# Tuning a nanobody against a Crp-type protein

The target is a Sphingomonadales protein containing a Crp-type helix-turn-helix domain. The site is a patch of strands and loops near its C-terminal end, where charged side chains surround two cysteines.

Target sequence: MSPSSIFYPAAEKLRRLERLSQDDVDAFLALPHRLKWLDLGGYVVREDDRIEHCCVLLEGIAIRHKVTNGGNRQIVSIQIPGDFVDLQNSLLDVADHSVQTLTKAHVALIPVTAIEALIAERPALGRALWRDTLIDAAIFREWIVNVGRRDAASRIAHLLCELSIRLTHAGLAKDHCYKMPLTQEQLADAVGLTPIHVNRTLRDLERKNLIKREKRTICIVEWAALEELGDFNDRYLHPNLTKDSVDVEA

Starting nanobody: QVQLQESGGGLVQPGGSLRLSCTASESIDDLLWIGWYRQISGKERELVARIFISFGYTDYSDSVKGRFTITRDNTKNTVYLQMNSLKRGDTAVYYCNAVKEGQYGLGDIWGQGTQVTVSS

Predicted starting complex, target first:
Amino acid sequence: MSPSSIFYPAAEKLRRLERLSQDDVDAFLALPHRLKWLDLGGYVVREDDRIEHCCVLLEGIAIRHKVTNGGNRQIVSIQIPGDFVDLQNSLLDVADHSVQTLTKAHVALIPVTAIEALIAERPALGRALWRDTLIDAAIFREWIVNVGRRDAASRIAHLLCELSIRLTHAGLAKDHCYKMPLTQEQLADAVGLTPIHVNRTLRDLERKNLIKREKRTICIVEWAALEELGDFNDRYLHPNLTKDSVDVEA
Amino acid sequence: QVQLQESGGGLVQPGGSLRLSCTASESIDDLLWIGWYRQISGKERELVARIFISFGYTDYSDSVKGRFTITRDNTKNTVYLQMNSLKRGDTAVYYCNAVKEGQYGLGDIWGQGTQVTVSS
């Protein structure tokens, strides 16, 4: 197993979802692909596009979003390195939402036919990819609960906790500290608040010594307290599906 | 590129004290924080103490609160870890660590480590 492969972060993600043989991993790492750099604000997929490739995000940050007829944007997901940002389109023929970069981003475009062949040949990879989309769906459901039923402080606290866990698995966070992938305007679009309300809420969390901020980095300094405030439980992220780690052995 | 050099480790009896130093080769003003991690044999590295550069906030793991103190000498690009009331469980390799923002995430810089051994 080569940790220098461009697909290594995605492969490690899939290993958390299903027990994969080394042959399975090698087959995944050998998928045919085209590499592409996208500028900030570039589209991986636009709503209504017909899809012939699935995209893995290698570097950078992206979002899934929809725009209402009135021109208002709702961010429905954050995509981080190692994510398949449109895997559902391997089975669906038209994109029903857009995927857009928030940074300069490096992506791998994999032919849908290669994904189909891989799944047909390697059932464990098929289960891992299926579980990946099921966890995406679980995250979408949790975000609906967040914006529909939690107050402003809880919405923001919940998302900060979720990002800490997801960015840690992607190698982009350390000790519950991470570079915040969203601006305050983008965070507002994710949690259904105004940017002014988001700013006020973040300041209040900092005043209460639950988080610290410097530049674009946020540190959660009181994890248990922020977790409780956000009504956060990592169960929907399914952290225990497969266990080759020390945590299972304890 | 900042380089970190630790010193001050050694052998000490339970209840004793040691002072670790970490000197940076250049200015540390652009860092997010600098501090100390330790690696107990057979375990992953864990945070011991850190100081955030811009506002001076200090952060300690629960296992060392009240016993260890991190301080900074702004004129020497040096941080110190004063370790008091040492216990056998504090035996570890202690690493200086500095963290900065990278393009997409956090980047860090490590020293080579210094051994602290607490035994009677």

All structures and binding effects described here come from computation, and none has been measured. Numbering is sequential along each chain rather than following an antibody scheme. Every replacement is in the nanobody, and each mutant is built from and compared with the running best, initially the starting design.

## p.Ser54Lys, p.Thr58Pro, p.Gly102Asp

Q: In CDR2, Ser54 hydrogen-bonds to target Glu214, while Thr58 has no lasting contact. In CDR3, Gly102's backbone bonds to target Lys179. How do lysine, proline and aspartate fare, respectively?

A: Predicted binding is greatly reduced, and the mutant is dropped. No reliable complex emerges, and the three effects cannot be separated.

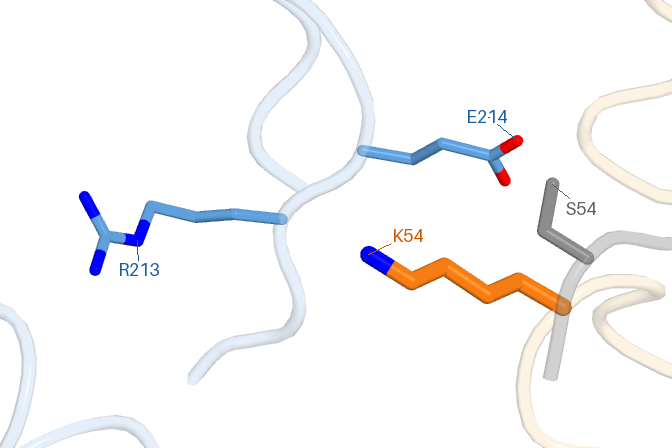
Close-up of p.Ser54Lys with target Arg213 and Glu214, showing old side chains gray, new ones orange and target residues blue. Here and below, any dashes link polar atoms that lie close in one sampled model; the discussion ignores those that don't recur across predictions.

## p.Tyr104Ile

Q: CDR3's Tyr104 rests against target Glu59, Gly60 and Thr103 and hydrogen-bonds to the backbone of target Lys104. What happens with isoleucine?

A: The mutant ranks far worse and cannot be placed with confidence. Isoleucine lacks tyrosine's flat ring and hydroxyl, and its branching may suit the loop poorly.

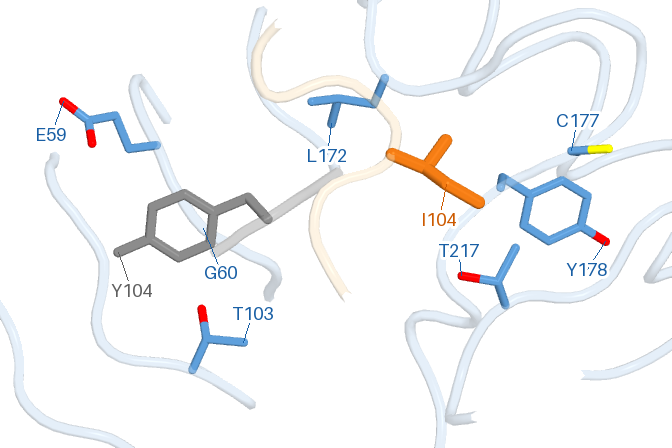
p.Tyr104Ile overlaid on the earlier pose, with target Glu59, Gly60 and Thr103.

## p.Tyr104Val, p.Gly105Asp, p.Leu106Val

Q: Following Tyr104, Gly105 grazes target Leu172 and Lys179, and Leu106 lies against target Cys177 and Tyr178. What does Val-Asp-Val do here?

A: It is predicted to impair binding severely, leaving the pose uncertain. Losing the tyrosine could suffice, though a stiffer loop and shorter side chain at 106 may contribute.

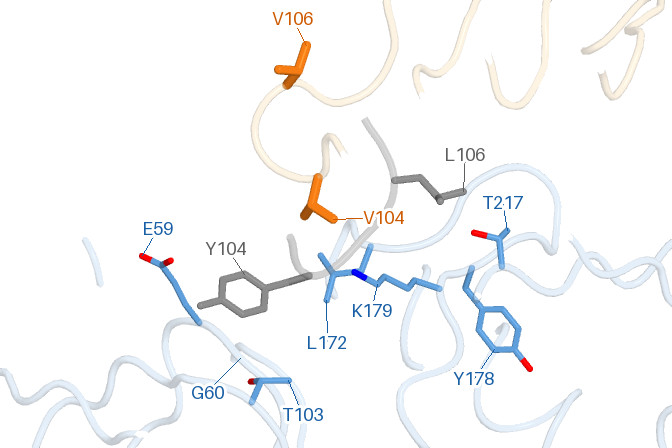
p.Tyr104Val and p.Leu106Val overlaid on the earlier pose, with target Glu59, Thr103 and Tyr178.

## p.Ser54Lys, p.Gly102Asp

Q: Ser54 bonds to target Glu214 and Gly102 to target Lys179. How do these two replacements perform with Thr58 retained?

A: The mutant ranks worse, so the starting design stays. Lys54 touches Glu214 without a hydrogen bond, Asp102 keeps the backbone bond, and nanobody Asn97 gains a bond to target Lys174. Neither new charge forms a salt bridge, so neither may repay the cost of shedding water.

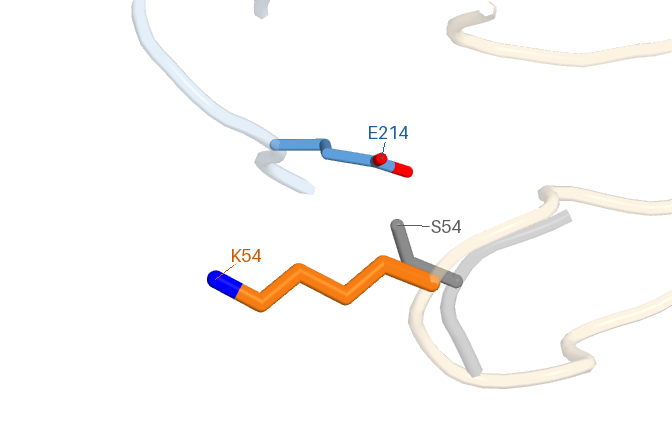
p.Ser54Lys beside target Glu214.

## p.Leu32Arg, p.Ser54Asn, p.Glu101Gln

Q: CDR1's Leu32 nestles against target Glu214 and Thr217, and Ser54 bonds to Glu214. CDR3's Glu101 touches target Lys215 and hydrogen-bonds to Thr217 and the Arg216 and Thr217 backbones. What follows from replacing all three?

A: The combination is expected to reduce affinity sharply, and gives no dependable pose. Arginine may crowd leucine's spot, or neutral glutamine may hold the basic target loop less well.

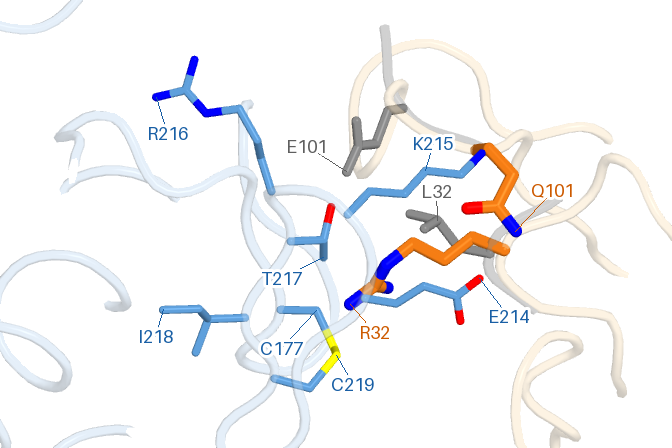
p.Glu101Gln and p.Leu32Arg overlaid on the earlier pose, with target Glu214, Lys215, Arg216 and Thr217.

## p.Phe55Asp, p.Thr58Pro, p.Gly102Asp

Q: CDR2's Phe55 leans on target Lys212 and Glu214, Thr58 has no regular partner, and Gly102 bonds to target Lys179. What is the effect of two aspartates and a proline?

A: Predicted binding is improved, and all three enter the running best. Asp55 forms a salt bridge with Lys212, a plausible but not isolated source of the gain. Pro58 stays clear of the target, and Asp102 preserves the backbone bond. Nanobody Phe52 gains contact with Lys212, while Leu106 loses target Tyr178.

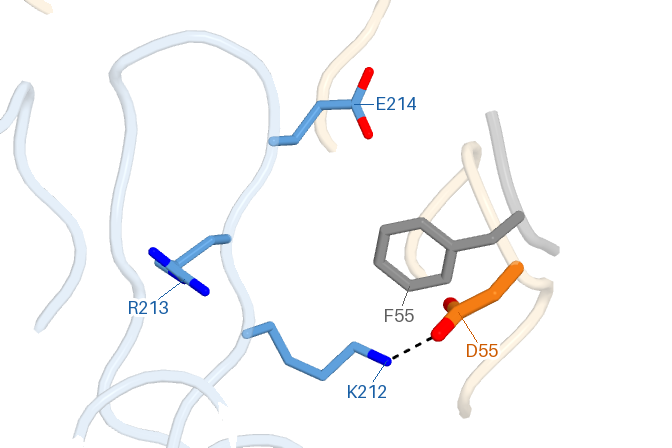
p.Phe55Asp with target Lys212, Arg213 and Glu214.

## p.Arg50Pro, p.Gly105Asn

Q: CDR2's Arg50 brushes target Lys174, Asp175 and Cys177, and Gly105 skims target Lys179. How do proline and asparagine do?

A: The mutant ranks far worse, with no trustworthy pose. Such light contacts explain little. Proline may disrupt the nanobody's strand, or CDR3 may need glycine's flexibility.

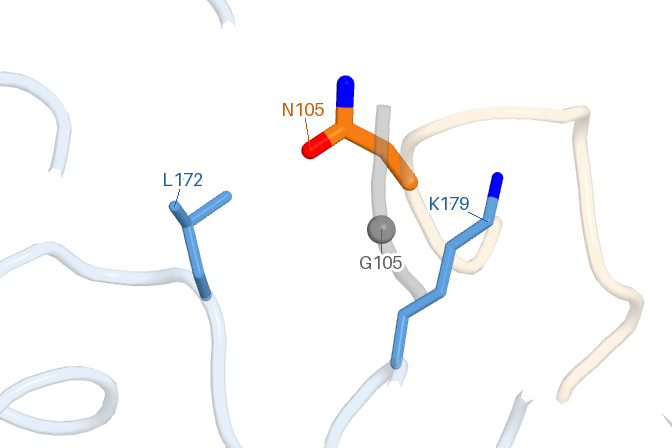
p.Gly105Asn overlaid on the earlier pose, with target Leu172 and Lys179.

## p.Tyr104Ser

Q: In the running best, Tyr104 only grazes target Trp37, Glu59, Leu172 and Lys179. What does serine do in its place?

A: Predicted binding is greatly reduced, and the placement becomes unreliable. The faint contacts do not account for this. Since isoleucine also fares badly, the ring may help shape CDR3.

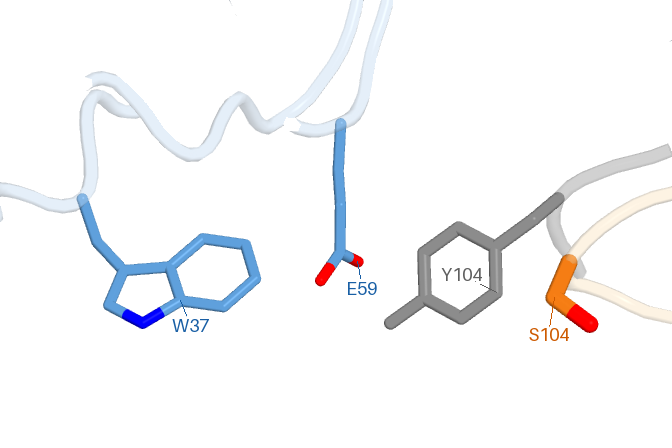
p.Tyr104Ser overlaid on the earlier pose, with target Trp37 and Glu59.

## p.Glu101Asp

Q: Glu101 lies along target Lys215 and Arg216, bonding to Thr217 and the Arg216 and Thr217 backbones. What happens when the acid is one carbon shorter?

A: This replacement is predicted to impair binding markedly. Asp101 makes a salt bridge with target Lys179, but the hydrogen-bond network disappears. Glutamate's reach apparently matters, and charge alone cannot stand in for it.

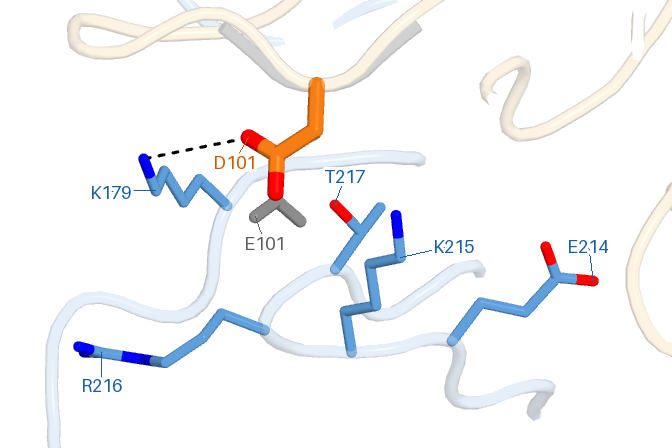
p.Glu101Asp with target Lys179, Lys215, Arg216 and Thr217.

## p.Ser54Lys

Q: Ser54, now next to nanobody Asp55, still hydrogen-bonds to target Glu214. How does lysine fare as a single replacement?

A: It is expected to enhance affinity and joins the running best. Lys54 lies against Glu214 without the hydrogen bond, and nanobody Leu106 gains contact with target Thr217.

This design differs from the very first mutant only by p.Phe55Asp, yet ranks far better, which isolates the value of Asp55 in this setting. The neighboring acid may balance lysine's charge near target Lys212, which would also fit the poorer results of Lys54 alongside Phe55.

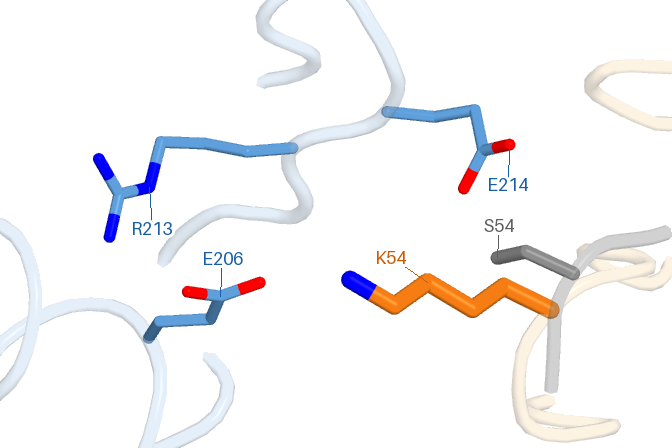
p.Ser54Lys with target Glu206, Arg213 and Glu214.

## p.Asn97Arg

Q: Asn97, at the base of CDR3, lightly touches target Lys174. What does arginine bring?

A: The mutant ranks far worse, and its binding mode is unresolved. A long, positive side chain may crowd this spot and repel the lysine.

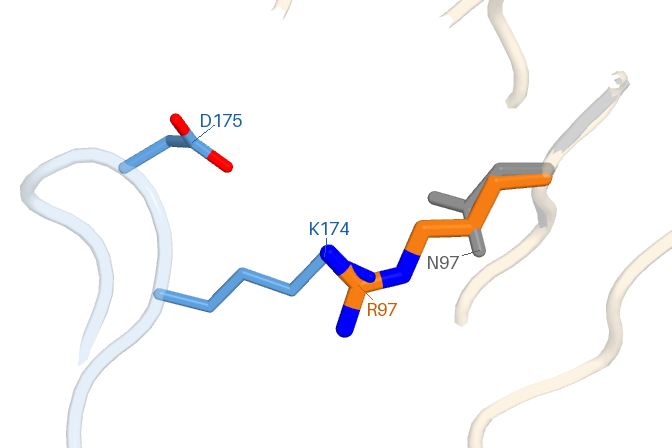
p.Asn97Arg overlaid on the earlier pose, with target Lys174 and Asp175.

## p.Asp30Ile, p.Asp55Ser, p.Asn97Tyr

Q: CDR1's Asp30 grazes target Lys215, Asp55 pairs with target Lys212, and Asn97 brushes target Lys174. What is the result of isoleucine, serine and tyrosine, respectively?

A: Predicted binding is strongly reduced. The nanobody adopts a different pose, in which Ser55 hydrogen-bonds to target Glu228 and neither Ile30 nor Tyr97 finds a stable partner. Removing two acids from beside target lysines may undermine the original arrangement, as may tyrosine's bulk.

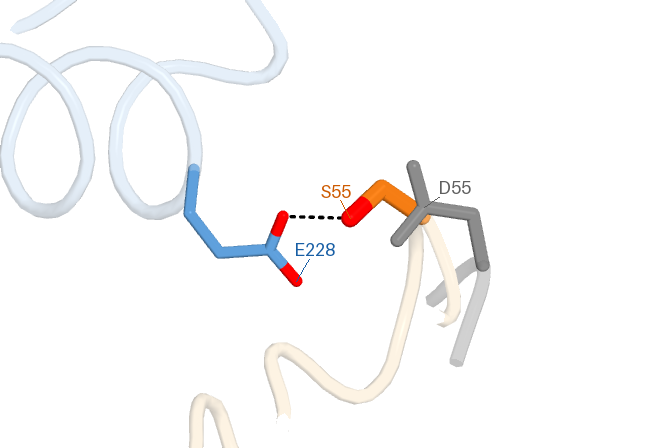
p.Asp55Ser with target Glu228, the old binder overlaid on the new pose.

## p.Arg50Lys, p.Phe52His, p.Leu106Met

Q: Arg50 now hydrogen-bonds to the backbone of target Asp175. CDR2's Phe52 covers target Lys212, Cys219 and Val221, and Leu106 meets target Cys177 and Thr217. How do three broadly similar side chains perform?

A: Together they are expected to reduce affinity greatly, and no convincing complex forms. Lysine has fewer hydrogen-bond donors, histidine is more polar and methionine is more flexible, so any could loosen the fit.

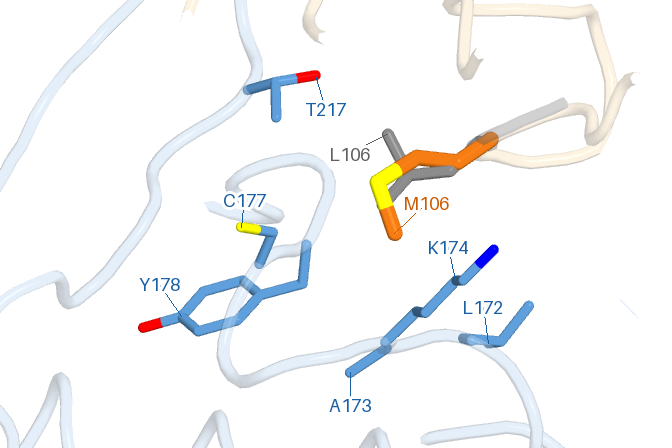
p.Leu106Met with target Cys177, Tyr178 and Thr217.

## p.Asp59Asn, p.Asp102Gly, p.Asp108Tyr

Q: CDR2's Asp59 skims target Val221, Asp102's backbone bonds to target Lys179, and CDR3's Asp108 forms a salt bridge with target Lys174. What happens when all three become neutral?

A: The mutant ranks far worse and lacks a well-defined pose. Losing the Lys174 bridge is a plausible cause, though less negative charge overall may also matter at this lysine-rich site.

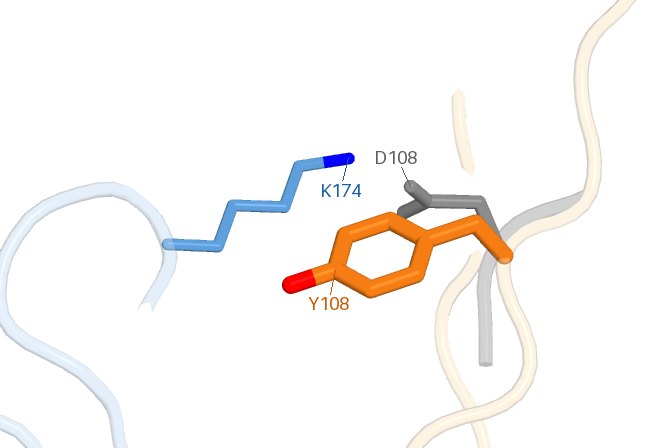
p.Asp108Tyr overlaid on the earlier pose, with target Lys174.

## p.Trp33Phe, p.Ile53Met

Q: CDR1's Trp33 spans target Lys174, Cys177 and Cys219, while CDR2's Ile53 has no consistent target contact. What do phenylalanine and methionine change?

A: The pair is predicted to improve binding, and both enter the running best. Phe33 retains only Cys177, Met53 remains off the interface, and nanobody Leu32 now reaches Cys219. Lys54 loses contact with target Glu214, and Asp108 lies less closely against Lys174 but keeps its salt bridge. The smaller ring may let its neighbors settle, although neither replacement is tested alone.

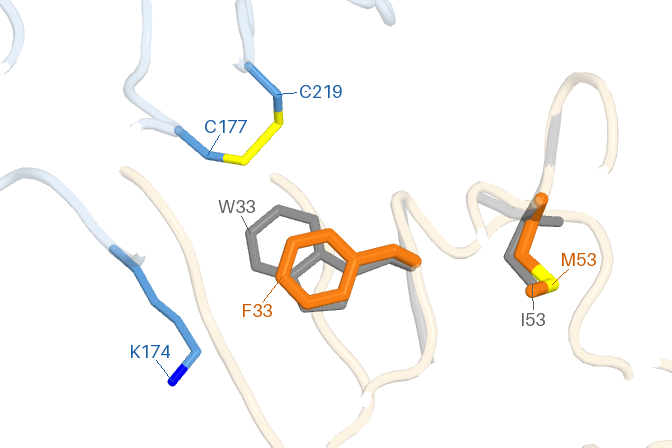
p.Trp33Phe and p.Ile53Met with target Lys174, Cys177 and Cys219.

## p.Asp59Met, p.Val99Tyr

Q: Asp59 now rests on target Val221, and CDR3's Val99 on target Lys174. How do larger side chains fare?

A: Predicted binding is greatly reduced. Met59 and Tyr99 keep those partners, but nanobody Leu32 loses target Cys219, and Asn97 loses the hydrogen bond it makes to Lys174 in the running best. Added bulk may displace these neighbors, and the lost negative charge could contribute.

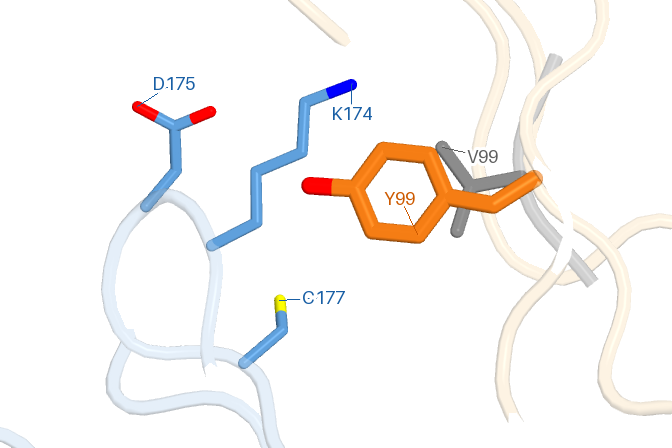
p.Val99Tyr with target Lys174, Asp175 and Cys177.

## p.Asn97Glu

Q: Asn97 hydrogen-bonds to target Lys174. What happens with negatively charged glutamate?

A: The replacement is expected to reduce affinity substantially, and the pose is uncertain. Lys174 already pairs with nanobody Asp108, and target Asp175 is nearby, so another acid may be unwelcome. With arginine also ranking far worse, limited room is a reasonable shared explanation.

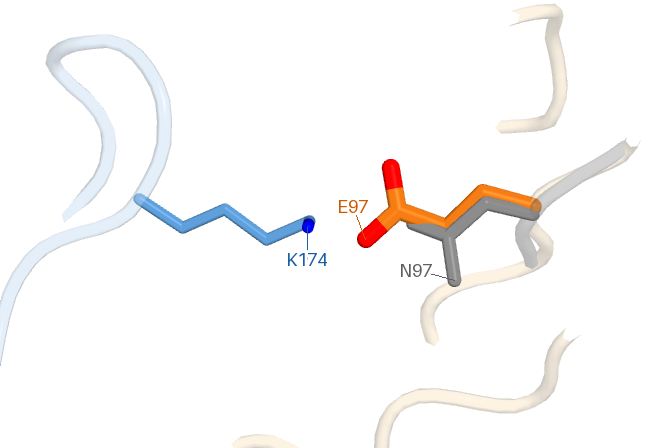
p.Asn97Glu overlaid on the earlier pose, with target Lys174.

## What this target wants from a binder

The overall best carries p.Trp33Phe, p.Ile53Met, p.Ser54Lys, p.Phe55Asp, p.Thr58Pro and p.Gly102Asp. It ranks far better than the start, and its interface is predicted with confidence.

Final nanobody: QVQLQESGGGLVQPGGSLRLSCTASESIDDLLFIGWYRQISGKERELVARIFMKDGYPDYSDSVKGRFTITRDNTKNTVYLQMNSLKRGDTAVYYCNAVKEDQYGLGDIWGQGTQVTVSS

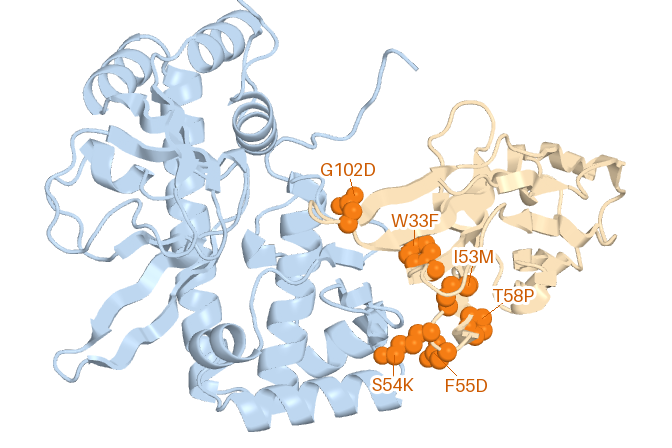
The whole final complex, with the target pale blue, the nanobody pale orange and side chains that differ from the start as orange spheres.

The predictions favor a hydrophobic center, with nanobody Leu32, Phe33, Phe52 and Leu106 covering target Cys177, Cys219, Thr217 and Val221. Around it they favor precisely placed acids: Asp55 for target Lys212, Asp108 for target Lys174, and the longer Glu101 for target Arg216 and Thr217. Lysine at nanobody position 54 is favored only in designs that also carry Asp55.

Nanobody Asn97 and Val99 offer compact partners for target Lys174, while Tyr37 and Arg50 hydrogen-bond to target Asp175. The backbones of nanobody Asp102 and Gln103 hold target Lys179. Many of these positions are changed only in combination, or not at all, so their individual importance is less certain.

The predictions argue most directly against shortening Glu101, putting long, charged side chains at 97, and exchanging Tyr104 for a smaller, nonaromatic residue, even where its contacts look slight. More tentatively, they favor keeping Gly105, avoiding bulk at 99 and preserving the acids that face the target's lysines.